# Recognizing a Charged, Loop-Lined Site on a DUF3775 Protein

A site that mixes charged side chains, exposed backbone and aromatic rings poses a problem of placement. A partner must replace the water around the polar groups with well-aimed hydrogen bonds while covering the rings beside them. Here the target is a DUF3775 domain-containing protein from Alphaproteobacteria, and its partner is a helical minibinder of 73 residues. Every structure and effect described comes from computational prediction rather than measurement.

Target sequence: MLEISARKIAQVAMMGRELNRAEAELRAFIERMGEDEQAELVAVMWIGRESFFAEDLVEAIATAKAEASTPCADYLIGTPHLSDHLENGLDALGISAEDVENDLM

Starting binder: SRERTEELIEEVEELAEKNPSADKGLDRANLIGKLGRYEEALEILESLGPRPKSLERQIRHVRRRIERRRAAN

Computed backbone of the complex, before any changes:
Amino acid sequence: MLEISARKIAQVAMMGRELNRAEAELRAFIERMGEDEQAELVAVMWIGRESFFAEDLVEAIATAKAEASTPCADYLIGTPHLSDHLENGLDALGISAEDVENDLM
Amino acid sequence: SRERTEELIEEVEELAEKNPSADKGLDRANLIGKLGRYEEALEILESLGPRPKSLERQIRHVRRRIERRRAAN
Repeated sequence: MLEISARKIAQVAMMGRELNRAEAELRAFIERMGEDEQAELVAVMWIGRESFFAEDLVEAIATAKAEASTPCADYLIGTPHLSDHLENGLDALGISAEDVENDLM
Repeated sequence: SRERTEELIEEVEELAEKNPSADKGLDRANLIGKLGRYEEALEILESLGPRPKSLERQIRHVRRRIERRRAAN
């Protein structure tokens, strides 16, 4: 159960593929997020890189909160393959591109 | 794909040469394990130095995943 919207996660992934142009925008976007949203973003990345099971999402979020020694934006921007990990994390959590764009009618 | 995974490994290794960290070592070991190089991946995990508790949990998870893949093959 994520507080951060899947749309925000997808936006980070899109900006992460264009870091040479979008780094400042991405940093600002992450920095505007609340602490819980930032921890969830990190947890989704960890699930995507397969250092946590998707079933352990709650533990991954708690771990990200407890170990926030580096600013979240700096950590994620410095993470190799950030966008691949985020997209793979959404897949592992069962969140499709349709879910990202869905607006309930 | 195997080719994409090899590209990712090269990228992590380049970044790790400039700024080594246990986090990058974990990422590297996980990717190497995906190529079926299980013993190499496990050696990397055992060679990681002091690290925070959050990374220890992740190392245990990745080690377990690699060991399960090795046993299945």

Binder helix 1 lies against the target's Pro80 and His81, helix 2 reaches Arg49, Glu50 and Tyr75, and helix 4 follows the target loop from Glu50 to Phe53. Each candidate carries one mutation and is compared with the template, the best design up to that point.

## R65K

Binder Arg65, in helix 4, rests against target Glu50, pairing with its charge and hydrogen-bonding to its backbone. Against the target, R65K makes for a worse predicted binder. The candidate cannot be placed reliably. Lysine keeps the charge, so arginine's broader hydrogen-bonding group may matter in this template.

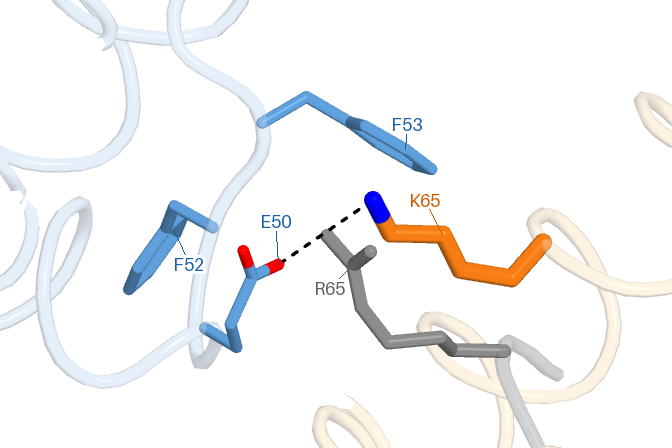
R65K near target Glu50, Phe52 and Phe53, with the old side chain gray, the new one orange and target residues blue. Dashes in these pictures mark polar contacts in a single prediction; the text counts only contacts that most of the models share.

## E11Y

Glu11, in binder helix 1, touches target His81 and hydrogen-bonds to it. For E11Y, the computed binding verdict is unfavorable. Its contacts are uncertain, but a bulky phenol probably cannot reproduce the carboxylate's approach to the histidine.

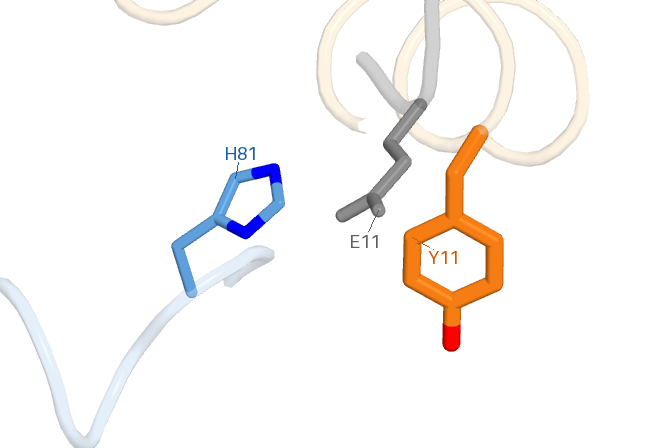
E11Y beside target His81.

## D23F

Asp23, in binder helix 2, forms a salt bridge with target Arg49 and lies against Tyr75, to which it hydrogen-bonds. D23F is predicted to weaken binding greatly. No dependable arrangement emerges, plausibly because phenylalanine supplies neither the charge nor the hydrogen bond.

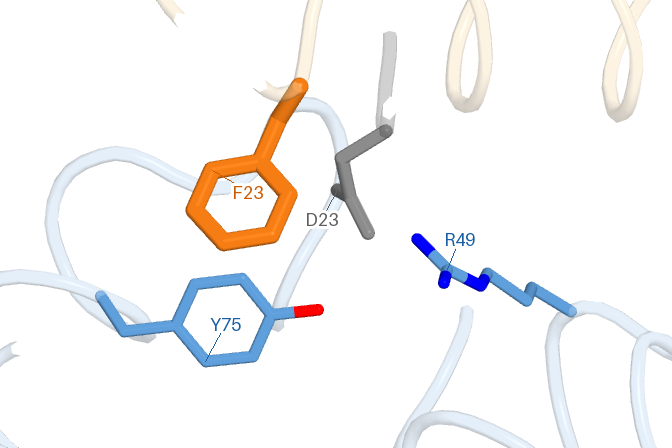
D23F laid onto the template's pose, with target Arg49 and Tyr75.

## Q58R

Gln58, in binder helix 4, nestles against target Trp46, Ser51 and Phe52 and hydrogen-bonds to Arg49 and Ser51. Given Q58R, predicted binding drops sharply. The complex is poorly defined. Arginine may be too long for this niche, and it brings positive charge near Arg49.

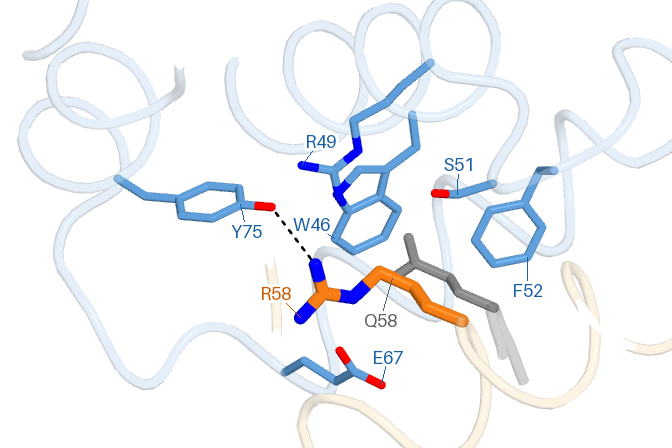
Q58R among target Trp46, Arg49, Ser51 and Phe52.

## D23E

D23E lengthens the binder acid that meets target Arg49 and Tyr75 by one methylene. Modelled engagement of the target wanes. The glutamate's position is unresolved, but the result suggests that charge alone is insufficient here.

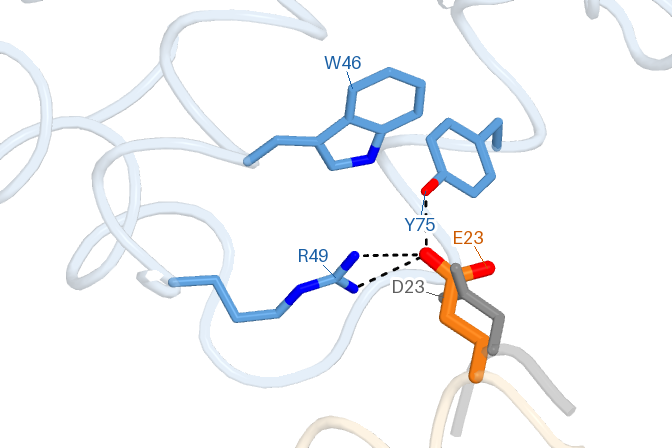
D23E with target Trp46, Arg49 and Tyr75.

## R57P

Arg57, early in binder helix 4, forms a salt bridge with target Glu59. R57P makes for a better predicted binder and becomes the template. Proline gives up the ion pair and sits against target Phe52. Nonpolar contact between the rings may outweigh that loss, and proline is generally easier to accommodate near the start of a helix than in its middle.

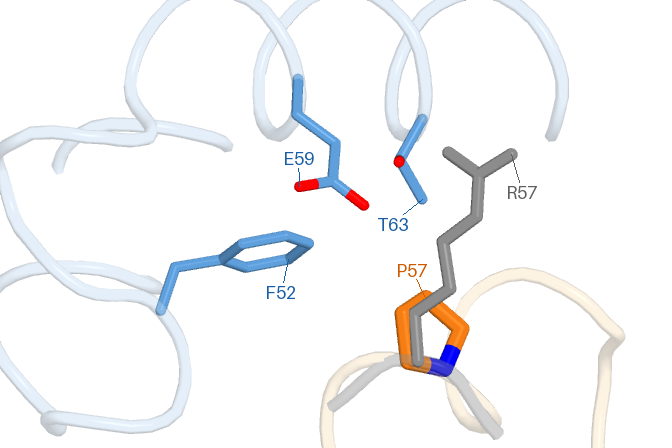
R57P with target Phe52, Glu59 and Thr63.

## R65K alongside Pro57

In the new template, binder Arg65 still lies against target Glu50, engaging its carboxylate and backbone. For R65K, the predicted binding verdict is favorable, and the mutation is carried forward. Lysine keeps the salt bridge and backbone hydrogen bond without the packing, while binder Asp27 loses a hydrogen bond to target His85. These contacts do not explain the gain. Pro57 may seat the helix differently, reversing the effect of the same mutation.

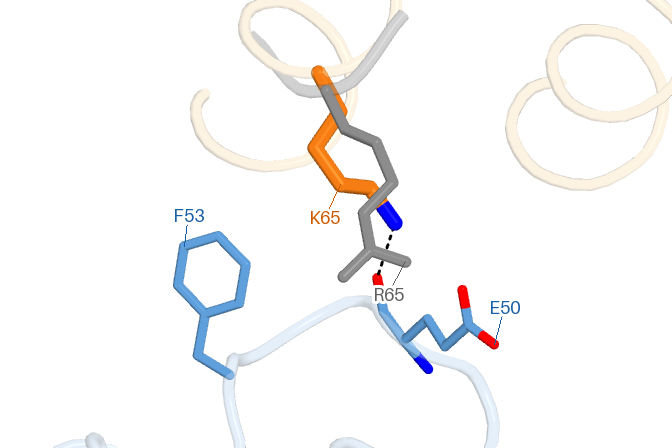
R65K with target Glu50 and Phe53.

## D23E alongside Pro57 and Lys65

Binder Asp23 still joins target Arg49 and Tyr75. In this background, D23E is predicted to weaken binding greatly. Glutamate retains those partners and adds packing against Arg49. Elsewhere, however, binder His61 loses its hydrogen bond to the target's Glu50 backbone, and binder Val62 leaves target Ser51. The longer acid may keep its local contacts by displacing helix 4.

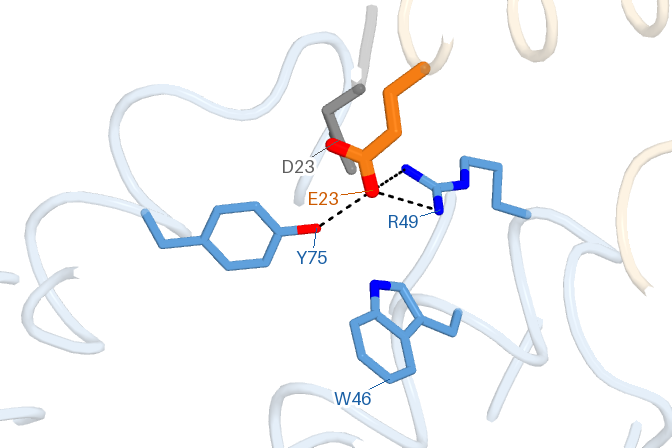
D23E beside target Trp46, Arg49 and Tyr75.

## H61F

His61, in binder helix 4, hydrogen-bonds to the target's Glu50 backbone and lies across Ser51, Phe52 and Phe53. Given H61F, computed binding drops steeply. The candidate has no trustworthy placement. Phenylalanine offers a larger ring without nitrogens, so histidine's hydrogen bond or compactness probably matters.

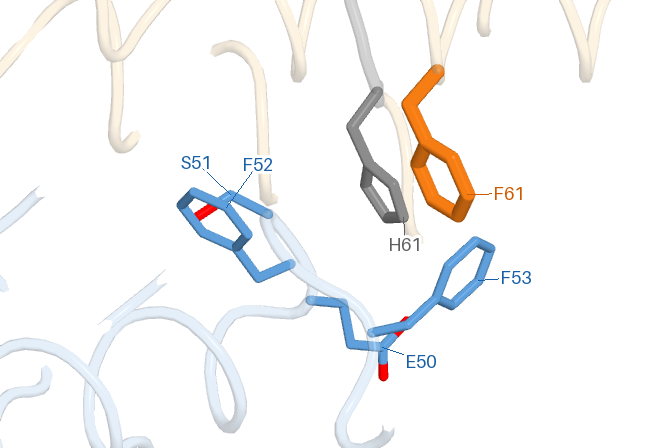
H61F laid onto the template's pose, with target Glu50, Ser51, Phe52 and Phe53.

## D27L

Asp27, in binder helix 2, only grazes target Pro80, His81 and His85. Predicted engagement by the D27L candidate wanes severely. Its binding geometry is uncertain, and aspartate's sparse contacts do not explain so large a loss. The negative charge may complement nearby target Arg49.

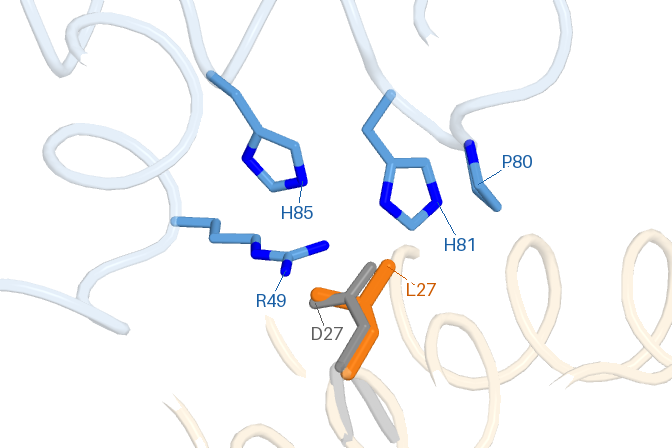
D27L laid onto the template's pose, with target Arg49, Pro80, His81 and His85.

## S54H

Ser54, in binder helix 4, touches target Glu67 and hydrogen-bonds to it. S54H makes for a worse binder in the prediction. Histidine contacts target Trp46 as well as Glu67 but loses the hydrogen bond, apparently a poor exchange.

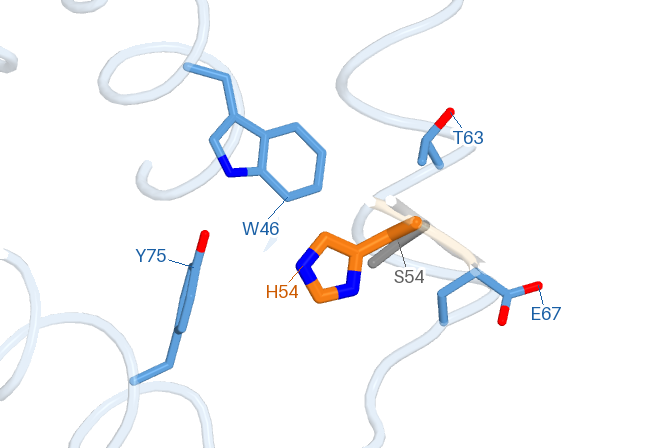
S54H with target Trp46, Thr63, Glu67 and Tyr75.

## V62Y

Val62, in binder helix 4, rests on target Ser51. For V62Y, the computed binding verdict is strongly unfavorable. The new contacts cannot be assigned with confidence, but tyrosine probably needs more room than the loop allows.

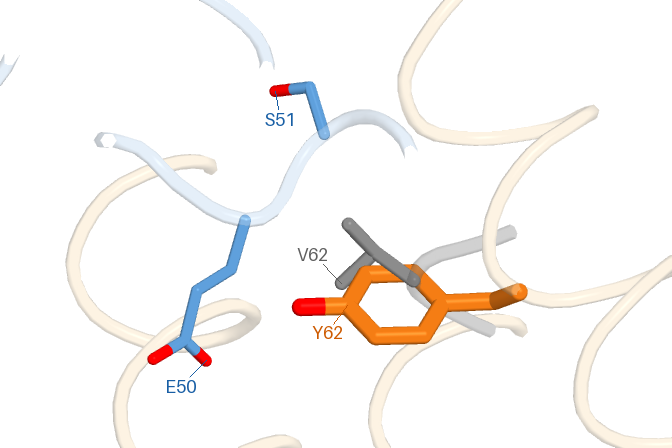
V62Y near target Glu50 and Ser51.

## L8M

Leu8, in binder helix 1, meets target His81 through packing and a backbone hydrogen bond. L8M is predicted to strengthen binding greatly and joins the template. Methionine still lies against His81, although the hydrogen bond disappears, as does binder Glu11's packing against that ring. The contacts alone do not account for the gain. A flexible, unbranched chain may simply conform better to the histidine.

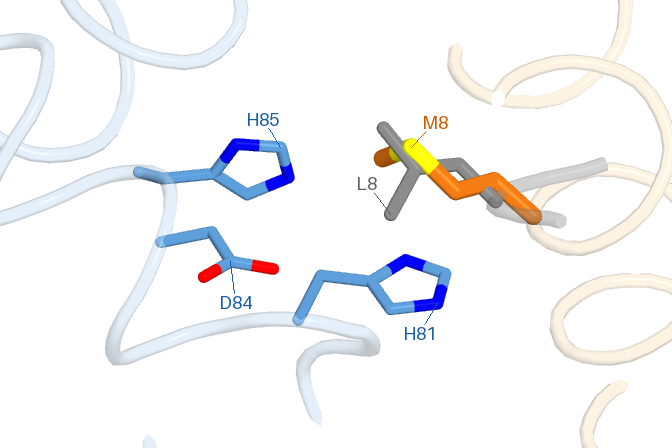
L8M with target His81, Asp84 and His85.

## Q58S

Binder Gln58 spans target Trp46, Arg49, Ser51 and Phe52. Given Q58S, expected binding drops sharply. Serine merely brushes Ser51 and Phe52. Binder His61 also loses its hydrogen bond to the Glu50 backbone, while binder Asp27 gains contact with Arg49. Together with Q58R, this suggests that the niche suits glutamine's particular reach and neutral amide.

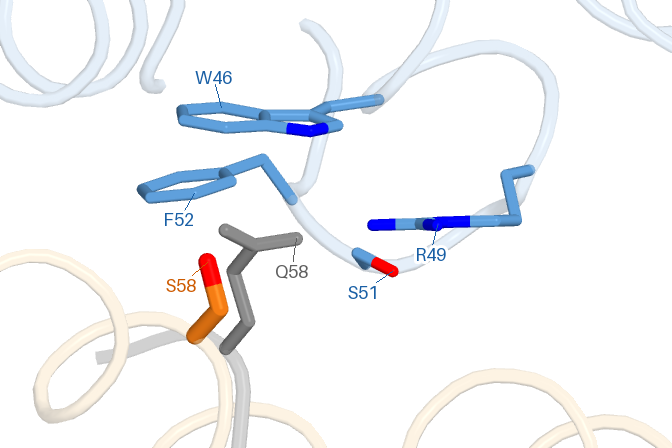
Q58S among target Trp46, Arg49, Ser51 and Phe52.

## M8F

Binder Met8 leans on target His81. Modelled engagement by the M8F candidate wanes, so methionine stays. Phenylalanine touches target His81 and Asp84, and binder Glu11 regains its packing against His81. Despite this wider contact, the rigid ring, like branched leucine, may adapt less well than methionine.

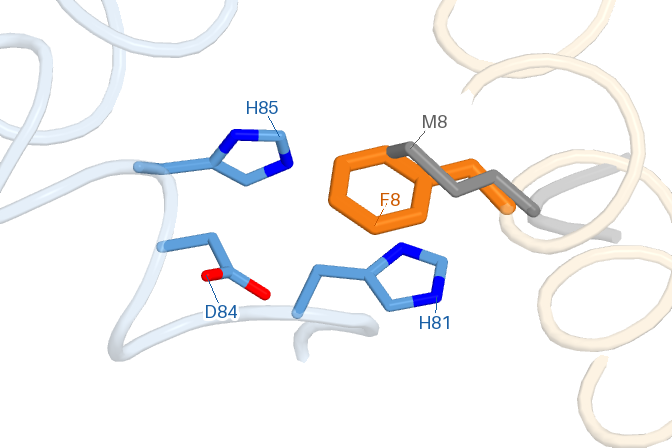
M8F with target His81, Asp84 and His85.

## K34R

Lys34, in binder helix 2, forms a salt bridge with target Glu50. K34R leaves predicted binding essentially unchanged, and the template keeps lysine. Arginine preserves the bridge and adds a hydrogen bond to the target's Arg49 backbone, so the shared positive charge seems to be what counts.

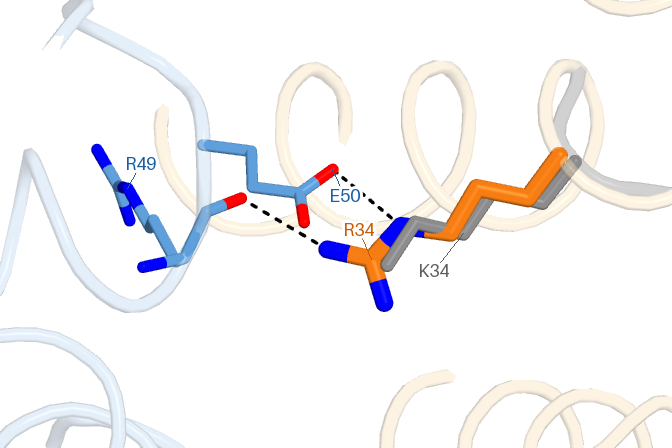
K34R with target Arg49 and Glu50.

## L8M, R57P and R65K together

The best design of the series carries L8M, R57P and R65K, and is predicted to bind far better than the starting binder, with a confidently modelled interface.

Final binder: SRERTEEMIEEVEELAEKNPSADKGLDRANLIGKLGRYEEALEILESLGPRPKSLEPQIRHVRRKIERRRAAN

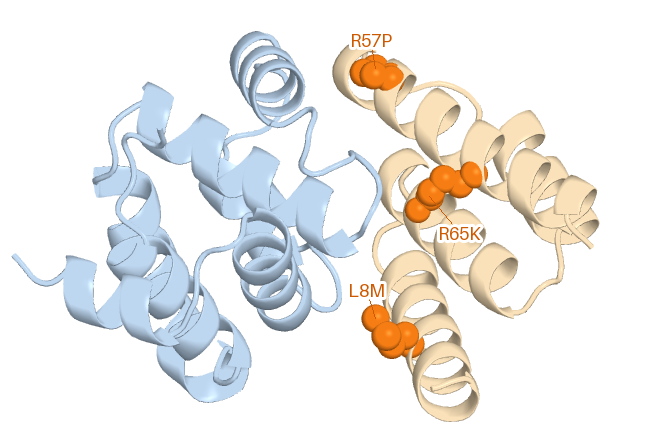
The whole final complex, with the target pale blue, the binder pale orange and the side chains changed by L8M, R57P and R65K as orange spheres.

## What this target wants from a binder

The predictions favor closely sized polar groups around target Arg49 and the loop that follows it. The binder supplies a short acid at position 23 for Arg49 and Tyr75, glutamine at 58 for the niche beside Trp46, and histidine at 61 for the Glu50 backbone. Positive charges at 34 and 65 pair with Glu50. Either lysine or arginine serves at 34, whereas lysine is preferred at 65 only in the template containing Pro57.

For packing, the predictions favor binder Pro57 against target Phe52, compact Val62 against Ser51, and flexible Met8 against His81, with binder Val12 and Leu15 covering target Pro80. They also favor keeping the binder's Glu11, Ser54 and Asp27, despite the last one's slight contact. They disfavor replacing polar groups with bulky rings or hydrocarbon, lengthening residue 23, resizing residue 58 and crowding position 62. At this site, added contacts alone are a poor guide to predicted affinity.